Biochemist: The target is a bacterial DUF1653 domain-containing protein: MTVRPGRYRHYKGKDYQVIGTARHSETEEELVVYRTLYGDHDLWVRPLEMFTGHVTVDGEAYPRFTFINEDV

The starting design is a 90-residue minibinder: ELKPSDYTVSAKAVEAKKDELTLKFTFRRKKDGSEREAIRPIPAKGKAMRKVIDELKEKLKDGGVFEGEAAKPKNDDDPAFRLRPRKANQ

The two are predicted to dock like this:
């Protein structure tokens, strides 16, 4: 599974910019490096699984983050 | 498994090139102080990524680091690591 750098939309409506991924040297666990496109634009990191997972809303599964584009 | 609440995190530049920034993330487990590291070169491909990379280089120059721990983004129910810049020798 790959996470392309670019703009992503969280299922609750706010956008984030993925900067890239990092690989943990000992566990090969991947991490997503991103920033908010709202508020103070803070830098954030989370495990790849927590970025690429799905949520269930009214019995329907949706991606937690949806790729929008490789925008500016 | 890396659970954000179990760790603190820091990030620093290990190599800054004109068109690339290599970051090292260090995750320190709160329970015993053991450390895990992740290293990633981030190329400045495109206008938006160039702007981000230039901003990060400025904040990380002269021994600057990002430090932080688990928090929830305002629009998200799951915790992640929020990183804030901190200059060396504050």
């Amino acid at each position: 599974m790959t996470v392309r750098p670019g703009r992503y939309r969280h299922y609750k409506g706010k956008d984030y910019q993925v900067i890239g991924t990092a690989r943990h040297s000992e566990t090969e666990e991947e991490l997503v490096v991103y920033r908010t496109l709202y508020g103070d634009h803070d830098l954030w990191v989370r495990p790849l699984e927590m970025f690429t997972g799905h949520v269930t809303v009214d019995g329907e599964a949706y991606p937690r983050f949806t790729f929008i584009n490789e925008d500016v | 498994e890396l659970k954000p609440s179990d760790y603190t995190v820091s990030a620093k530049a290990v190599e800054a090139k004109k068109d690339e920034l290599t970051l090292k993330f260090t995750f320190r487990r709160k329970k015993d102080g053991s450390e895990r590291e992740a290293i990633r070169p981030i190329p400045a491909k495109g206008k938006a990524m160039r702007k981000v990379i230039d901003e990060l280089k400025e904040k990380l120059k002269d021994g600057g680091v990002f430090e932080g721990e688990a928090a929830k983004p305002k629009n998200d129910d799951d915790p992640a690591f929020r990183l804030r810049p901190r200059k060396a020798n504050q």

How does it sit?

Structural biologist: The structures and binding effects we discuss are all computed, not measured. Binder Phe81 and Leu83, in strand 5, pair their backbones with target Val45 and Leu43. Binder Phe25, in strand 2, covers a hydrophobic patch of target Ala22, Val33 and Val45. The binder loop carrying Asp76, Asp77 and Asp78 forms salt bridges with target Arg46, Lys12 and Arg64. This design is our first reference, and any variant that scores above the reference replaces it.

Biochemist: What does Glu37Gln + Glu55Asp + Leu83Ala do to the binder?

Structural biologist: It brings a large predicted loss, with no reliable pose. In the reference, Glu37 hydrogen-bonds through its backbone to target Ser25, Glu55 pairs with target Arg35, and Leu83 rests against target Leu43. Shortening the latter two could weaken both charge pairing and packing, but the trial cannot separate them.

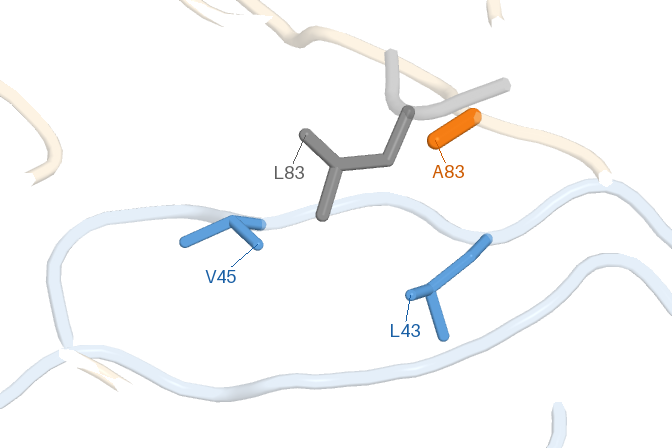
Leu83Ala beside target Leu43 and Val45, with the old side chain gray, the new one orange and target residues blue. Throughout, dashed lines are the polar contacts of just the one model drawn; a bond that most other predictions lack is treated as absent in the text.

Biochemist: And Ala48Asp, in the helix?

Structural biologist: Predicted binding is unchanged. Alanine touches target Val72, whereas aspartate meets target Asp71, gaining a backbone hydrogen bond but bringing like charges together. Those effects may cancel.

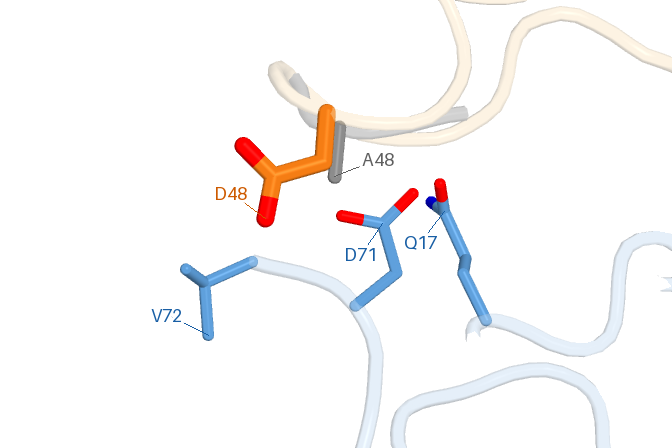
Ala48Asp with target Gln17, Asp71 and Val72.

Biochemist: What about reversing a charge with Glu37Arg?

Structural biologist: The predicted effect is neutral. Both residues bond to target Ser25 through the backbone of strand 3, which probably makes the side chain's charge unimportant.

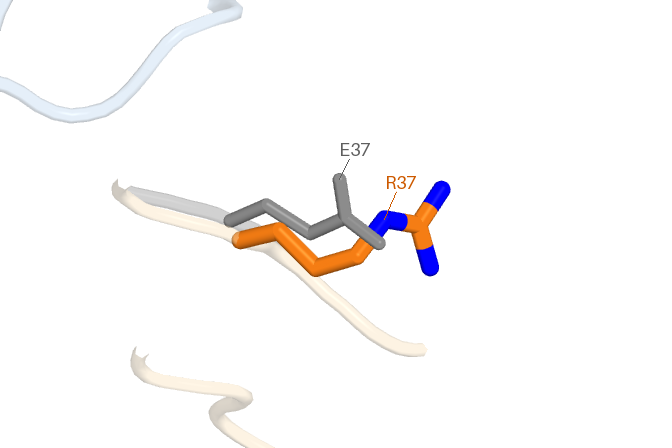
Glu37Arg on the binder.

Biochemist: Glu1His, at the amino terminus?

Structural biologist: It scores about level with the reference. Histidine lies against target Glu29, which glutamate only grazes, but the closer contact brings no evident benefit.

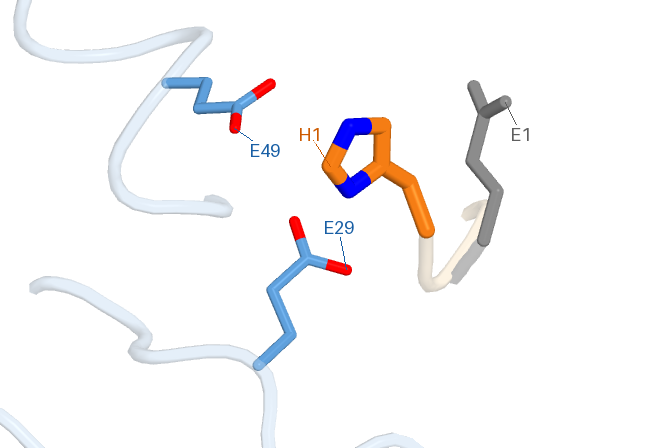
Glu1His with target Glu29 and Glu49.

Biochemist: How does Phe25Arg + Asn75Pro fare?

Structural biologist: It scores far below the reference and cannot be placed with confidence. Arginine would put a charge on the hydrophobic patch. Asn75 makes a backbone hydrogen bond to target His10 and touches target Lys12 and Lys14, an arrangement proline might distort. Either mutation could be responsible.

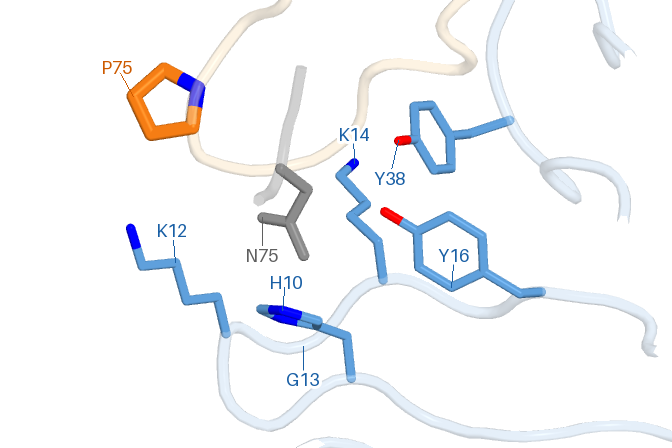
Asn75Pro, overlaid on the earlier pose, near target His10, Lys12 and Lys14.

Biochemist: And Ile39Leu, in strand 3?

Structural biologist: No real change is predicted. A faint contact with target Arg23 disappears, while binder Asp77 gains a hydrogen bond to target Tyr11. The side chain at 39 seems to contribute little.

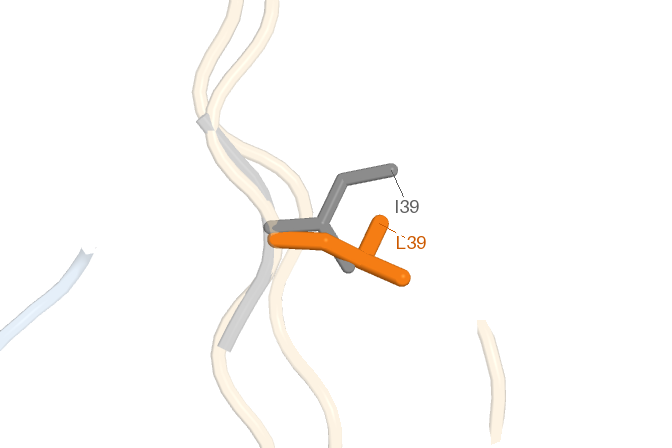
Ile39Leu on the binder.

Biochemist: What happens with Arg40Gln + Asn75Trp + Phe81Trp?

Structural biologist: Predicted binding is sharply reduced, and no dependable pose emerges. In the reference, Arg40 lies along target Thr21 and Ala22, Asn75 sits by target Lys12 and Lys14, and Phe81 covers target Val45. Two bulky tryptophans may not fit, though no single cause is isolated.

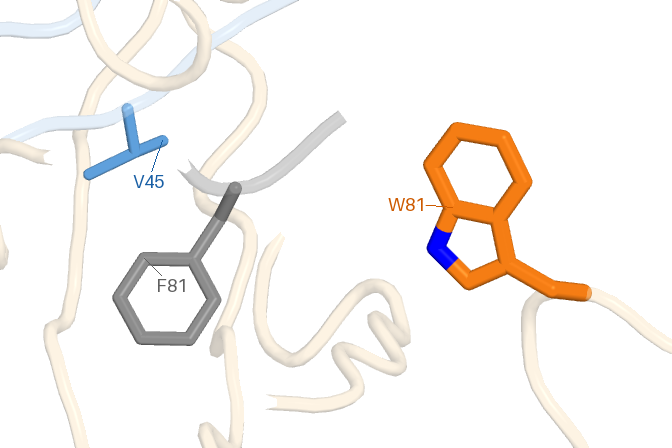
Phe81Trp, overlaid on the earlier pose, beside target Val45.

Biochemist: Val52Ser + Arg82Gln + Arg84Lys?

Structural biologist: Predicted binding is unchanged. Helix position 52 trades packing against target Ile19 for hydrogen bonds to target Gln17 and Arg35. Gln82 stays against target Trp44 and hydrogen-bonds to target Asp42, with which Lys84 preserves the salt bridge. These look like even exchanges.

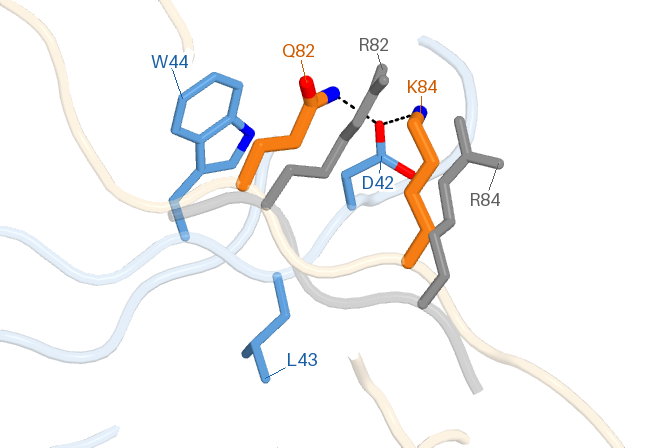
Arg82Gln + Arg84Lys with target Asp42, Leu43 and Trp44.

Biochemist: What about Glu1Ser?

Structural biologist: That is a predicted gain, and it becomes the reference. Glutamate brushes target Glu29, and serine only brushes target Glu29 and Glu49, so contacts explain little. Removing a negative charge near these acids may help, but histidine removes it too without benefit, so serine's small size may also matter.

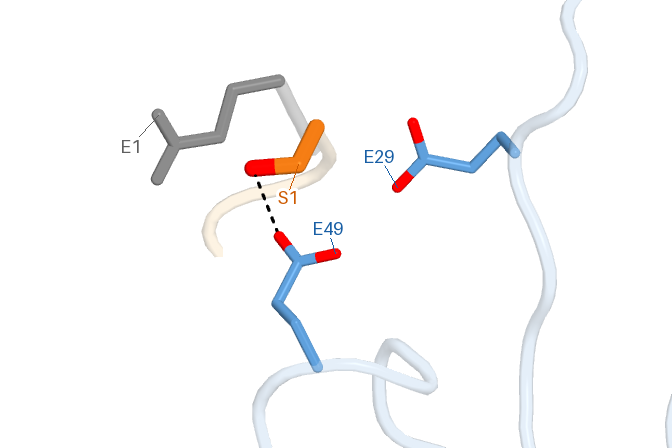
Glu1Ser with target Glu29 and Glu49.

Biochemist: And Lys74Ala + Asp77Lys, in the loop before strand 5?

Structural biologist: The pair is predicted to improve binding, and both are carried forward. Lys74 leans on target Tyr38, whereas alanine settles against target His10 and Lys14, with a backbone hydrogen bond to target Tyr16. Position 77 exchanges its salt bridge with target Lys12 for hydrogen bonds to target Tyr11 and Thr56. Binder Asp76 also gains a salt bridge to target Arg64, suggesting that the whole loop seats better.

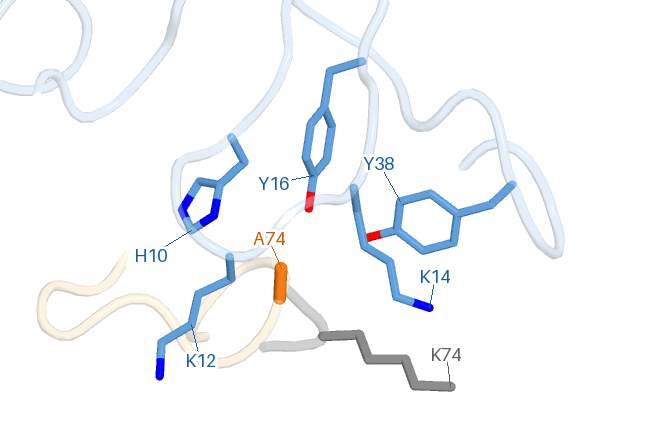
Lys74Ala with target His10, Lys14, Tyr16 and Tyr38.

Biochemist: How about Glu20Ser + Arg40Ala + Pro73Asp?

Structural biologist: It scores above the reference and replaces it. Asp73 keeps proline's contact with target Trp44 and adds hydrogen bonds to target Tyr16 and Tyr38, whose hydroxyls suit a carboxylate. Ala40 gives up target Thr21 but still touches target Ala22, and binder Ala38 now meets target Ala22 and Arg23, perhaps because strand 3 can lie closer. Position 20 has no lasting contact either way, and some loop backbone hydrogen bonds are lost. The credit belongs to the combination.

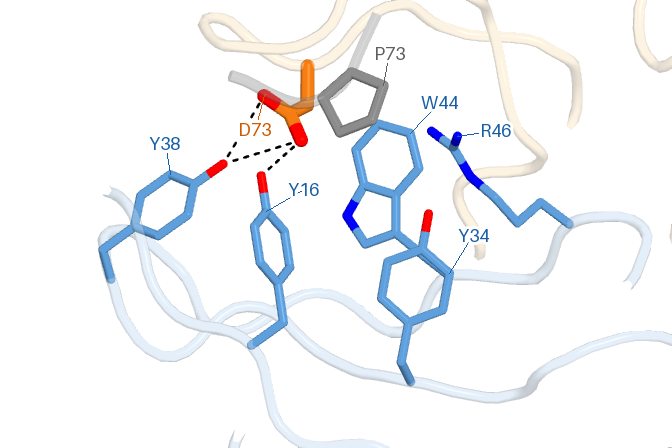
Pro73Asp with target Tyr16, Tyr38 and Trp44.

Biochemist: Pro4Asp + Ala40Val + Glu55Ala?

Structural biologist: The predicted effect is negative. Valine reaches beyond target Ala22 to Gly20, Thr21 and Val33, but binder Phe25 and Ala38 lose their hold on that alanine. Ala55 cannot keep the salt bridge to target Arg35, and Asp4 loses a light touch on target Pro47. The missing charge pair and the displaced packing are both plausible causes.

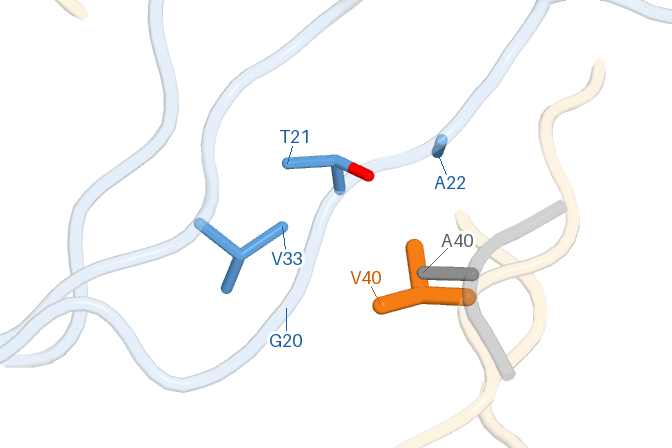
Ala40Val with target Gly20, Thr21, Ala22 and Val33.

Biochemist: What does Ala48Gln do?

Structural biologist: It scores about the same as the reference. Glutamine touches target Val72 as alanine does, and binder Val52 picks up target Arg35. Position 48 appears tolerant.

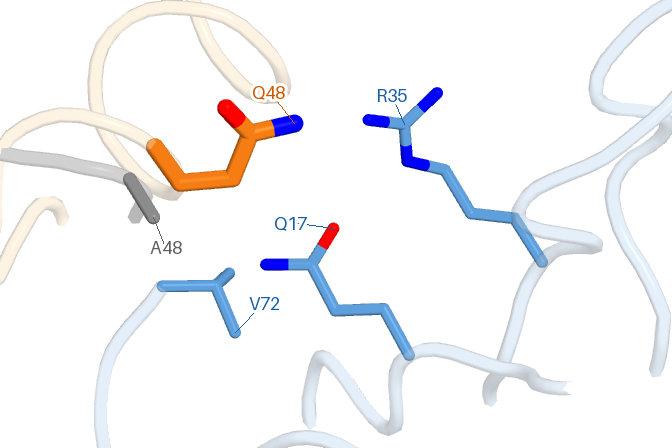
Ala48Gln with target Gln17, Arg35 and Val72.

Biochemist: And Ala40Leu alone?

Structural biologist: Predicted binding holds steady. Leucine reaches the same target residues as valine, while binder Leu83 loses contact with target Trp44. Extra bulk at 40 is therefore tolerated, which suggests that size alone does not explain the loss in the valine trial.

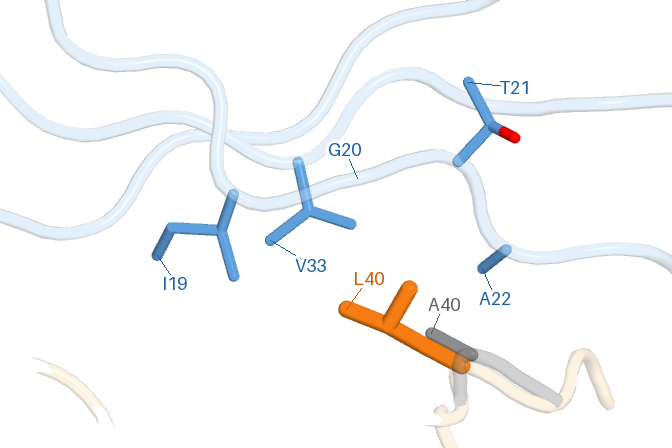
Ala40Leu with target Ile19, Gly20, Thr21, Ala22 and Val33.

Biochemist: Lys77Asp + Asn89Asp?

Structural biologist: There is neither a predicted gain nor a loss. Lys77 has no persistent partner in this reference, and aspartate restores the salt bridge to target Lys12. Position 89 stays off the interface. This hints that Lys74Ala matters more in the earlier pair, although the background differs.

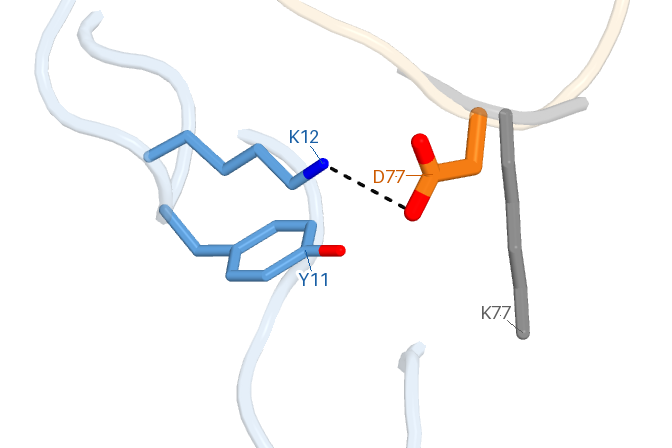
Lys77Asp with target Tyr11 and Lys12.

Biochemist: What about Phe25Asp + Phe66Ser?

Structural biologist: It is predicted to impair binding severely. Position 25 lets go of target Ala22, Val33 and Val45, and position 66, in strand 4, of target Leu43. Binder Ala38 loses its packing too. Small polar side chains presumably cannot cover these nonpolar surfaces as the rings do.

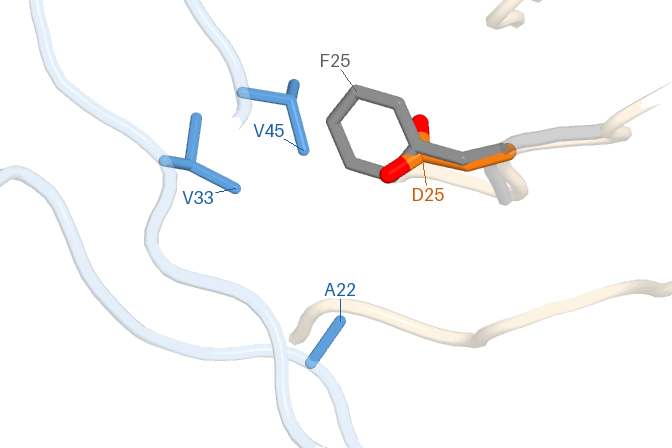
Phe25Asp with target Ala22, Val33 and Val45.

Biochemist: And Gly46Ser, in the loop before the helix?

Structural biologist: Predicted binding is improved, and the mutation is kept. Neither residue makes a stable contact with the target, though binder Asp76 gains packing against target Tyr11. Serine might stiffen the loop, but the contacts offer no clear explanation.

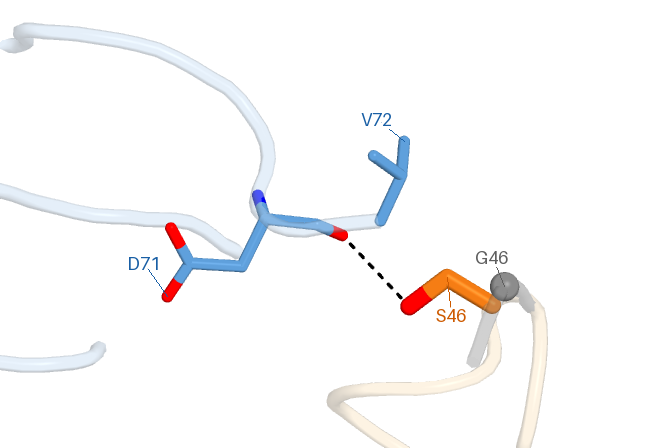
Gly46Ser with target Asp71 and Val72.

Biochemist: How does Phe25Val + Asp78Ile + Phe81Ala fare?

Structural biologist: It gives a predicted loss, and the pose moves. Val25 retains only target Val45 from the patch. Ala81 keeps the backbone pairing with that valine but loses the packing. Ile78 forfeits the salt bridge to target Arg64 and only skims target Pro47 and Met50. Reduced hydrophobic coverage and the lost charge may both contribute.

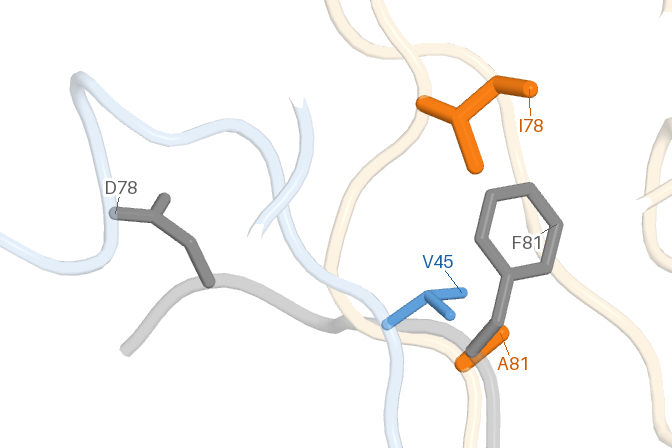
Asp78Ile + Phe81Ala near target Val45, with the old binder overlaid on the new pose.

Biochemist: Which design is best overall?

Structural biologist: The one carrying Glu1Ser + Glu20Ser + Arg40Ala + Gly46Ser + Pro73Asp + Lys74Ala + Asp77Lys. It scores far above the start, with a confidently predicted interface.

Its sequence is: SLKPSDYTVSAKAVEAKKDSLTLKFTFRRKKDGSEREAIAPIPAKSKAMRKVIDELKEKLKDGGVFEGEAAKDANDKDPAFRLRPRKANQ

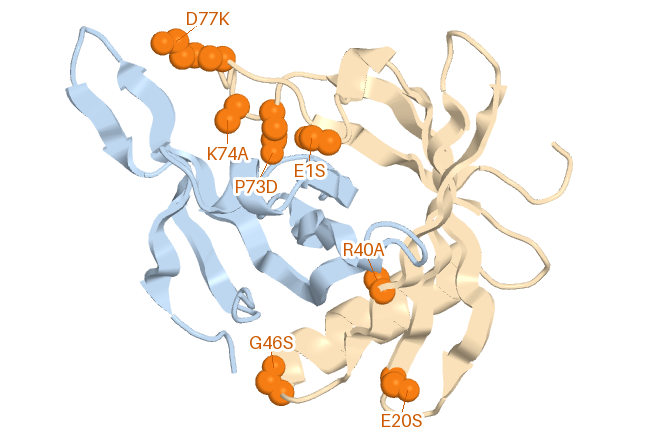
The final complex, with the target pale blue, the binder pale orange and side chains that differ from the start as orange spheres.

Biochemist: So what does this target want from a binder?

Structural biologist: The predictions favor backbone pairing from binder positions 81 and 83 to target Val45 and Leu43, surrounded by large hydrophobic side chains: binder Phe25, Phe66, Phe81 and Leu83. They also favor keeping acids at binder 55, 76 and 78, facing target Arg35, Arg46 and Arg64. Alanines at binder 40 and 74, aspartate at 73 and serines at 1 and 46 accompany the predicted gains, though only those serines are tested singly. Binder positions 37, 39 and 48 tolerate the substitutions tried.

The combinations to avoid put a charge at binder 25, shrink the hydrophobic anchors, strip the acid from 55 or 78, or place proline or tryptophan at 75. Each warning rests on mutations made together, so their individual costs remain uncertain.